# Binder variants against 6,7-dimethyl-8-ribityllumazine synthase

The target is 6,7-dimethyl-8-ribityllumazine synthase from Actinomycetes.

Target sequence: MSGAGAPDLSVDASGLRVAVLAGSWHKEIMSSLIKGAHETVMASGADHTLFRVAGAFELPLAAQAALTPASEGGGGFDAVVCLGVIIRGGTPHFDYVCNAVTDGLTRVQLDTGRPVGFGILTTDTEQQALDRSGRPGAPESKGKEAAEAALQLAVTARRIRTEGPTMRLVPGVSA

Starting minibinder: MTDAERRFDSFSRFALQEARHYFRMDVLKAMAEKGAGGVTLEDIRKALEDGLEQFLDMAESFIDLTR

Modelled complex:
């Protein structure tokens, strides 16, 4: 299973280009998130490219750059998987960063109309993040889950935009 | 380009970026600890080994998925 309570969302994403965007904090946890996302995107048949940013706060702008169409000077990627690790410290900084990242990535997804996989671990402890990282022995892989969700949404959104009742258009019935 | 070549190009570009990140971070750590002029060839060799380990870990996954 690809996480607690989530269905396995294997998809064929051949022909899609996916950017994996990863922060640079918490080396062991981040490398596990990246590996899970990498394996998932590779198994789907999609092309993938890795970009690193300093931290989670940088992810919304990086996602916008990746998803902006090439004709508008952007990366032209079909989807992104955003990976970050934010562990609560002794100040309110944690809440501000978590909200900024969540709000920013939500805005990017809606503005571009392209999927943003939300692989941001926002935890109270390092152990909670390790348990969700997909490292050997971990019960969950947020990197895998975020990649699966982004790829599945890319396919579903395309179906929503293109699939319709073509047989409902009977000749001579207008209006 | 064949489908196999395209998949390898995608994998290798991804894995090399990750390996480079580890190499860079290890060198930058050495620079912070010793100053830029204090970095030795042994520091560079160890940083490359860390990057190589990460690359090979990802290569193993690629090989397993293509079997």
């Amino acid at each position: 299973m690809s996480g607690a309570g989530a269905p396995d969302l294997s998809v064929d994403a051949s022909g899609l280009r996916v950017a994996v965007l990863a922060g640079s904090w918490h080396k062991e946890i981040m490398s596990s998130l990246i590996k899970g996302a990498h394996e998932t995107v590779m198994a789907s048949g999609a092309d993938h490219t890795l970009f690193r940013v300093a931290g989670a706060f940088e992810l919304p702008l990086a996602a916008q750059a990746a998803l902006t169409p090439a004709s508008e000077g952007g990366g032209g990627f079909d989807a992104v998987v955003c990976l970050g690790v934010i562990i609560r410290g002794g100040t309110p900084h944690f809440d501000y960063v978590c909200n900024a990242v969540t709000d920013g990535l939500t805005r990017v997804q809606l503005d571009t109309g392209r999927p943003v996989g939300f692989g941001i671990l926002t935890t109270d402890t390092e152990q909670q993040a390790l348990d969700r990282s997909g490292r050997p022995g971990a019960p969950e892989s947020k990197g895998k889950e975020a990649a699966e969700a982004a790829l599945q949404l890319a396919v579903t959104a395309r179906r929503i935009r293109t699939e319709g009742p073509t047989m409902r258009l009977v000749p001579g019935v207008s209006a | 380009m064949t489908d196999a070549e395209r998949r390898f190009d995608s994998f290798s570009r991804f894995a090399l970026q990750e390996a480079r990140h580890y190499f860079r971070m290890d060198v930058l750590k050495a620079m912070a600890e010793k100053g830029a002029g204090g970095v030795t060839l042994e520091d560079i060799r160890k940083a490359l080994e860390d990057g190589l380990e990460q690359f090979l870990d990802m290569a193993e996954s690629f090989i397993d998925l293509t079997r």

All structures and effects on binding described here come from computation, not measurement.

## 1. Positions 26 and 65

What happens when the starting design takes two edits, D to E at position 26 and L to W at position 65?

Result: The pair is expected to make little difference, so the starting design remains the current lead. In helix 1, D26 only grazes the target's K27, whereas the longer E26 forms a salt bridge with it. However, the binder's D50 loses its own bridge to that lysine. In helix 2, W65 keeps little of leucine's contact with the target's M42, which the binder's R7 and F11 now reach. These gains and losses may cancel.

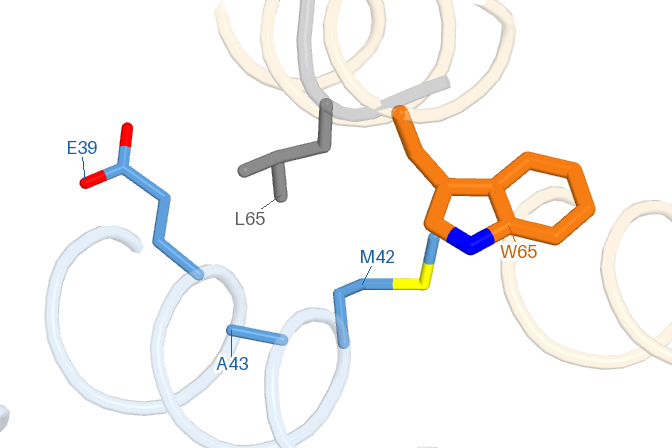
L to W at position 65, with the old side chain in gray, the new one in orange and the target's E39, M42 and A43 in blue. Each close-up shows one of several predicted models, with close polar atoms joined by dashes; some don't hold up in repeat predictions, and the text doesn't count them.

## 2. Position 65

What does L to W at position 65 do alone?

Result: Predicted binding is about the same, and the edit is not kept. Both side chains rest against the target's M42, so the larger ring seems to add little to what leucine provides.

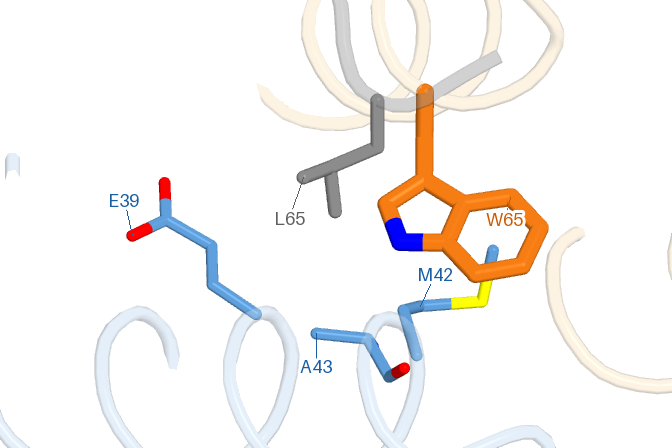
L to W at position 65, beside the target's E39, M42 and A43.

## 3. Position 58

How does the binder fare with M to Y at position 58, in helix 2?

Result: This edit is expected to hurt and is dropped. M58 lies against the target's H38, but the tyrosine variant cannot be placed reliably on the target. A rigid ring may fit poorly where a flexible chain sat, though there are no new contacts to confirm this.

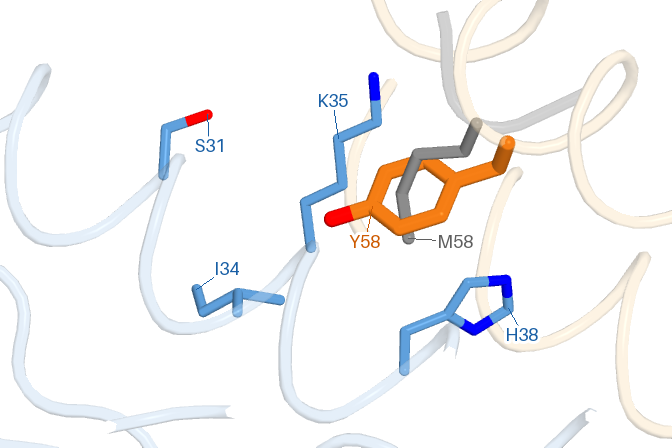
M to Y at position 58, with the target's S31, I34, K35 and H38.

## 4. Positions 6 and 58

What follows from R to E at position 6 together with M to S at position 58?

Result: Together they are expected to hurt, and neither is kept. In helix 1, R6 forms a salt bridge with the target's D47, which glutamate could repel. Serine offers much less nonpolar surface than methionine to the target's H38. Either edit could be responsible, and the variant has no dependable bound structure to examine.

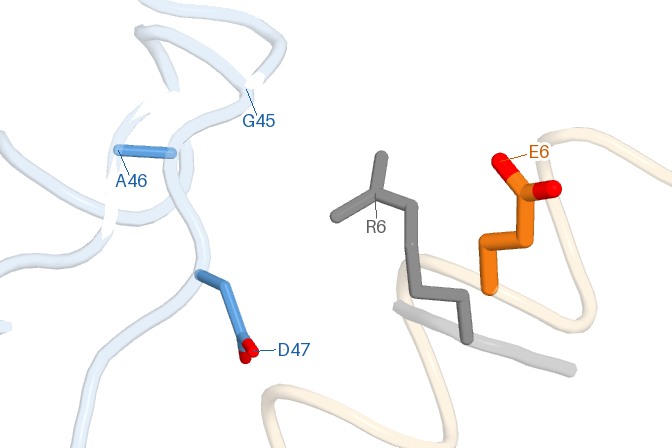
R to E at position 6, near the target's G45, A46 and D47.

## 5. Position 58

What is the effect of M to L at position 58?

Result: Leucine is expected to help greatly, and this variant becomes the current lead. L58 keeps methionine's contact with the target's H38, adds a backbone hydrogen bond to it and also packs against the target's K35. The binder's F11 now meets H38 too. A compact, branched side chain probably seats better against this target helix.

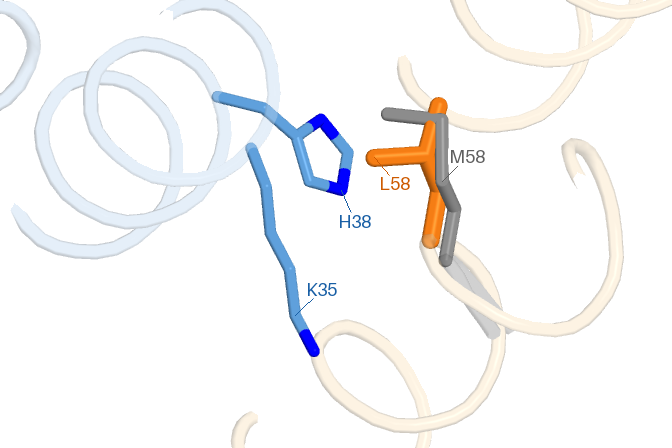
M to L at position 58, beside the target's K35 and H38.

## 6. Positions 18 and 21

How does the current lead respond to E to W at position 18 and H to E at position 21, both in helix 1?

Result: The combination is expected to hurt and is set aside. W18 retains contact with the target's I34 and L50 and also lies against its S31 and R52, but cannot make the salt bridge that E18 had with R52. E21 touches that arginine without histidine's hydrogen bond. The added surface apparently fails to repay these polar losses, although the two edits cannot be judged separately.

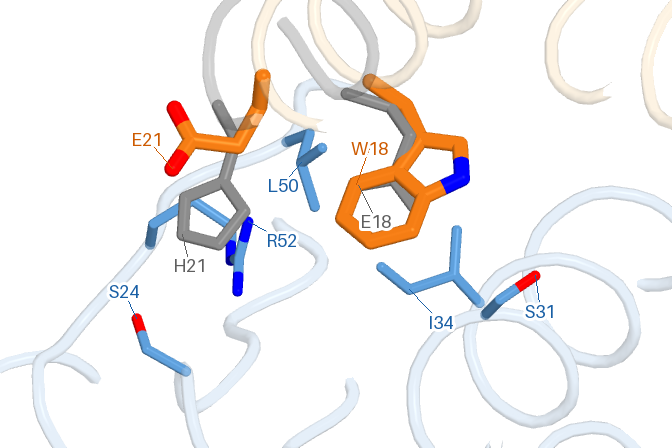
E to W at position 18 and H to E at position 21, with the target's S24, S31, I34, L50 and R52.

## 7. Position 50

What comes of D to Y at position 50, in helix 2?

Result: Tyrosine is expected to hurt, so aspartate stays. D50 forms a salt bridge with the target's K27, while Y50 leans on that lysine and hydrogen-bonds to the target's S31. The binder's E18 and D57 also lose their bridges to the target's R52 and K35, respectively. Weaker charge pairing is a plausible cause.

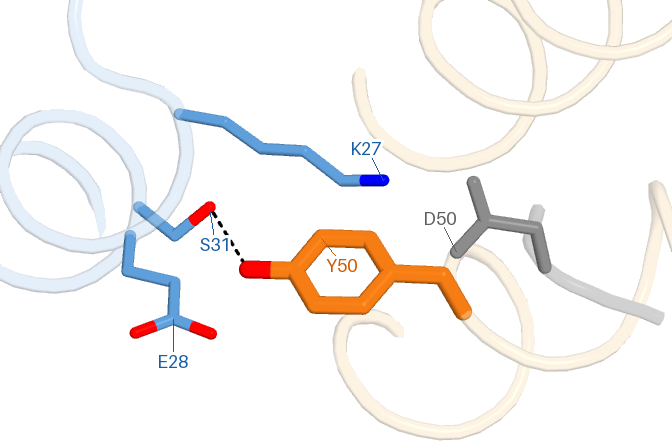
D to Y at position 50, near the target's K27, E28 and S31.

## 8. Position 10

Does S to N at position 10, in helix 1, change the prediction?

Result: It is expected to help, and N10 joins L58 in the current lead. Like serine, asparagine touches the target's D47 and hydrogen-bonds to both the backbone and side chain of its H48. With the same partners, the local contacts do not explain the gain. Asparagine may offer better bond geometry, and a new salt bridge elsewhere, from the binder's E60 to the target's K35, may contribute.

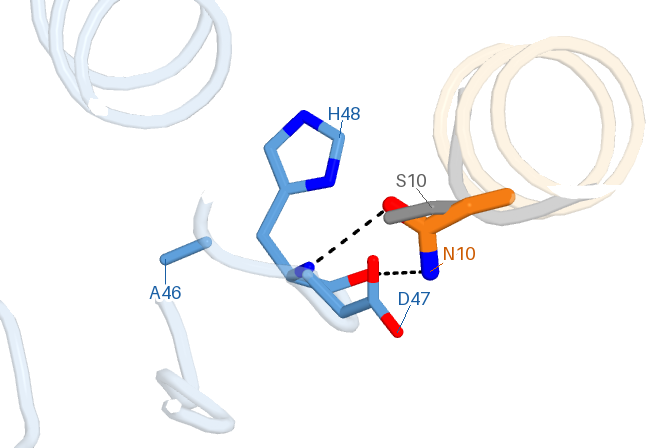
S to N at position 10, with the target's A46, D47 and H48.

## 9. Position 58

How does L to F at position 58 compare with the current lead?

Result: Phenylalanine is expected to hurt badly, and leucine is retained. The ring still meets the target's K35 and H38 and reaches its I34 as well, but the backbone hydrogen bond to H38 disappears, as does the bridge from the binder's E60 to K35. As with tyrosine, aromatic bulk may disturb how the helices sit together.

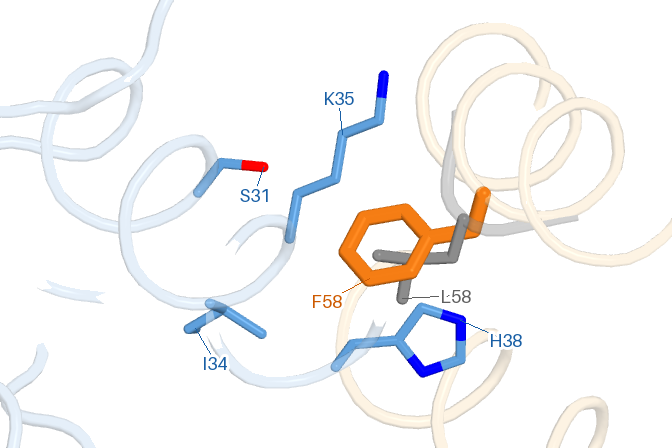
L to F at position 58, among the target's S31, I34, K35 and H38.

## 10. Position 10

What happens with N to Q at position 10?

Result: The edit is expected to hurt a great deal and is discarded. Q10 touches and hydrogen-bonds to the target's D47 but gives up asparagine's bonds to the target's H48. The amide group is the same, so the extra methylene probably carries it out of register with this strand.

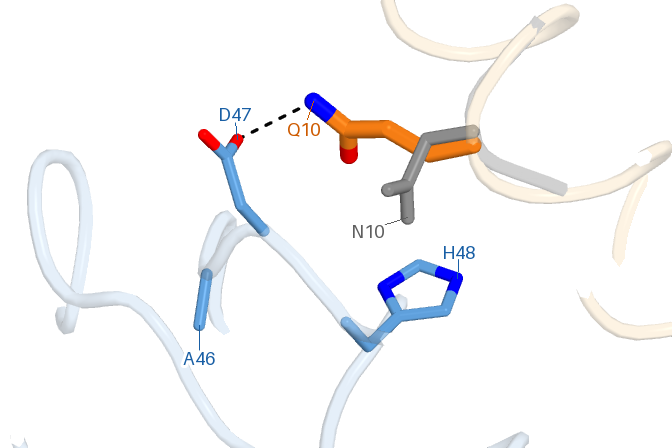
N to Q at position 10, beside the target's A46, D47 and H48.

## 11. Position 10

What about N to Y at position 10?

Result: This is also expected to hurt severely, so N10 remains. No trustworthy binding arrangement emerges for the variant. Tyrosine may be too large for the spot where asparagine bonds to the target's H48.

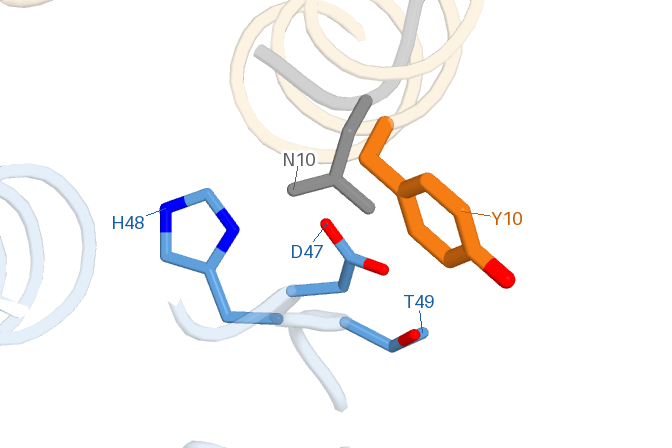
N to Y at position 10, with the target's D47, H48 and T49.

## 12. Position 18

What does E to I at position 18 do?

Result: Isoleucine is expected to hurt greatly and is not adopted. It preserves glutamate's packing against the target's I34 and L50 but has no charge to pair with its R52. The binder's H21 also loses touch with the target's S24, and its L58 loses the backbone bond to the target's H38. Nonpolar contact alone appears insufficient at position 18.

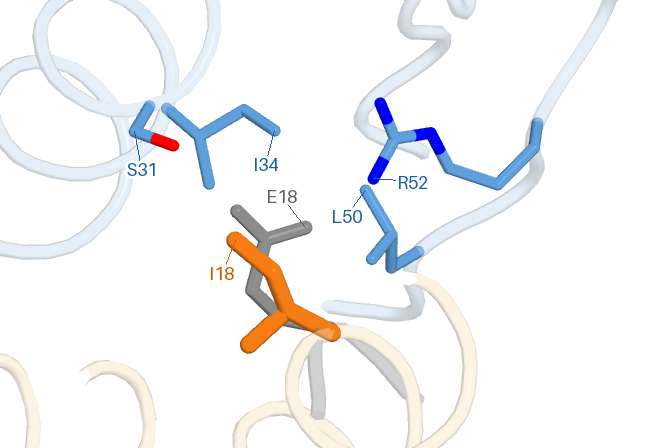
E to I at position 18, near the target's S31, I34, L50 and R52.

## 13. Positions 17 and 62

How do Q to E at position 17 and F to Y at position 62 fare together?

Result: They are expected to help, and both enter the current lead. In helix 1, E17 lies against the target's L50, as glutamine did. In helix 2, Y62 keeps phenylalanine's contact with the target's M42. These contacts do not explain the improvement. Extra negative charge near the target's R52 might be useful, but neither edit can be credited alone.

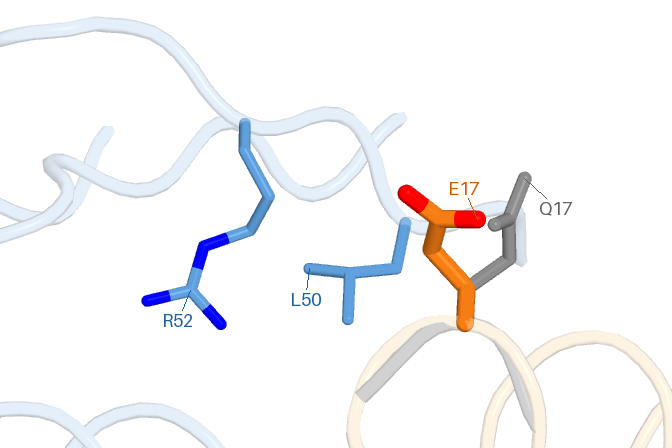
Q to E at position 17, with the target's L50 and R52.

## 14. Position 58

What is the effect of L to V at position 58?

Result: Valine is expected to hurt sharply, leaving the current lead unchanged. V58 keeps the packing and backbone bond with the target's H38 but no longer reaches its K35. The binder's F11 and M25 also lose contact with the target's H38 and W25, respectively. Valine is branched and nonpolar like leucine, but seems too short.

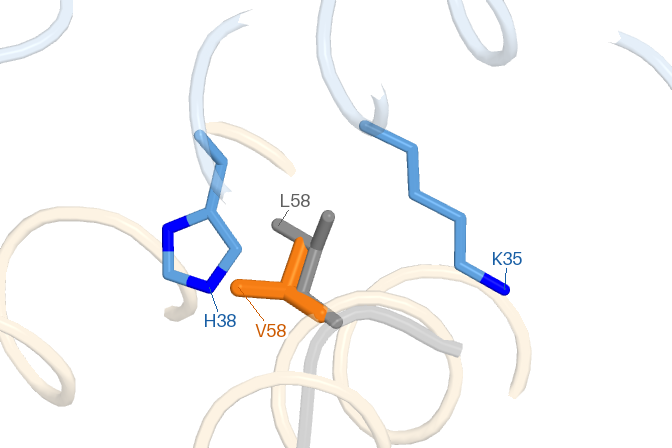
L to V at position 58, beside the target's K35 and H38.

## 15. Positions 22 and 25

What follows from Y to D at position 22 with M to Y at position 25, both in helix 1?

Result: Neither is kept, because the pair is expected to hurt. D22 still touches the target's K27 but lacks tyrosine's hydrogen bond to its R52. Y25 also settles against K27, whereas M25 met the target's W25. New polar contacts elsewhere, including a salt bridge from the binder's D26 to K27, apparently do not compensate. Each edit's share is unknown.

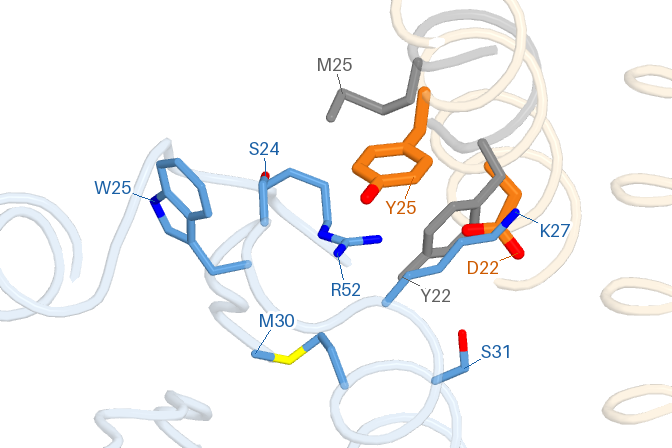
Y to D at position 22 and M to Y at position 25, with the target's S24, W25, K27, M30, S31 and R52.

## 16. Position 21

How does the binder respond to H to L at position 21?

Result: This edit is expected to hurt a lot and is dropped. H21 touches the target's S24 and R52 and hydrogen-bonds to the arginine, while leucine keeps only the packing against R52. The binder's Y22 loses its bond to R52 too. That charged target residue probably needs polar partners here.

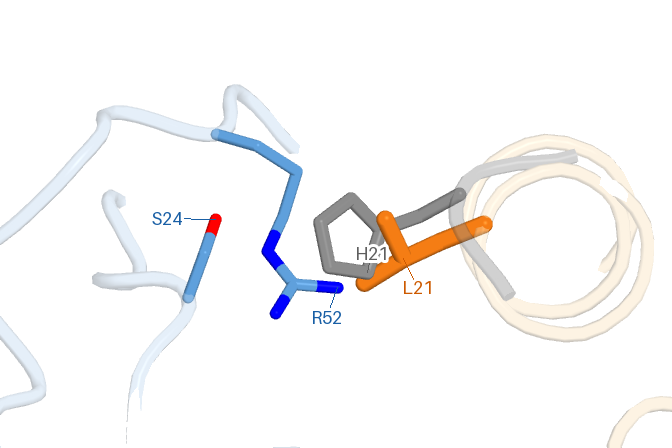
H to L at position 21, near the target's S24 and R52.

## 17. Position 21

What comes of H to D at position 21?

Result: Aspartate is expected to hurt, though less than leucine, and histidine stays. D21 hydrogen-bonds to the target's S24 and forms a salt bridge with its R52. Elsewhere, however, the binder's Y22 loses its bond to R52, its E18 leaves the target's I34, and its D50 no longer pairs with the target's K27. Those losses may outweigh an attractive local charge pair.

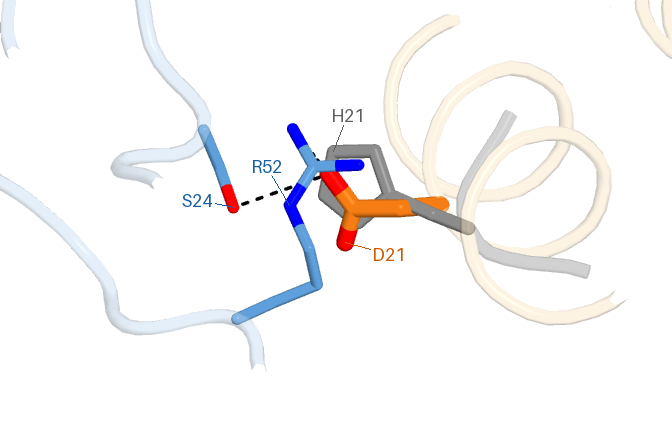
H to D at position 21, with the target's S24 and R52.

## The best design and what the target wants

Variant 13 is the best overall and is predicted to bind far better than the starting design. It carries M to L at position 58, S to N at position 10, Q to E at position 17 and F to Y at position 62, and its interface is modelled with confidence.

Final sequence: MTDAERRFDNFSRFALEEARHYFRMDVLKAMAEKGAGGVTLEDIRKALEDGLEQFLDLAESYIDLTR

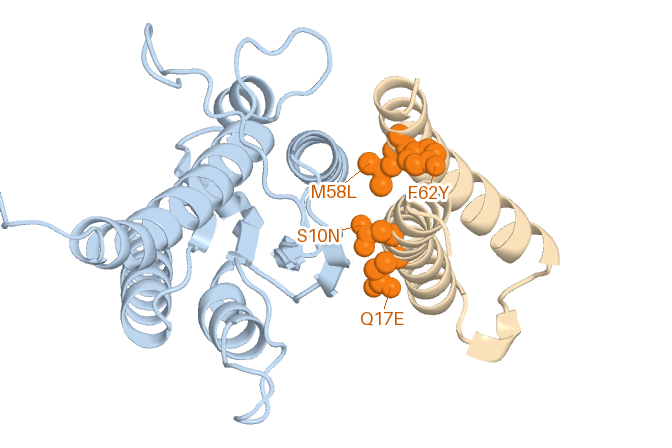
The whole final complex, with the target in pale blue, the binder in pale orange and the side chains that differ from the start as orange spheres.

The predictions favor a close match in size at two binder positions. Position 58 does best with leucine against the target's K35 and H38, while methionine, valine and the aromatic rings tried all fare worse. Position 10 calls for a short polar side chain that bonds to the target's H48, preferably asparagine, with glutamine and tyrosine best avoided.

Around the target's R52, the predictions favor the binder's E18 for a salt bridge and its H21 for packing and hydrogen bonding, supported by its Y22. The binder's acidic D50 suits the target's K27. Its E17 and Y62 are favored as a pair, while position 65 accepts leucine or tryptophan.

The modelled interface also includes the binder's F14, nestled among the target's V20, I34, H38, H48, T49 and L50, and salt bridges from the binder's R6 and D57 to the target's D47 and K35, though no variant isolates their roles. Overall, the predictions favor keeping these charged and polar pairings, and avoiding bulk or new contacts that come at their expense.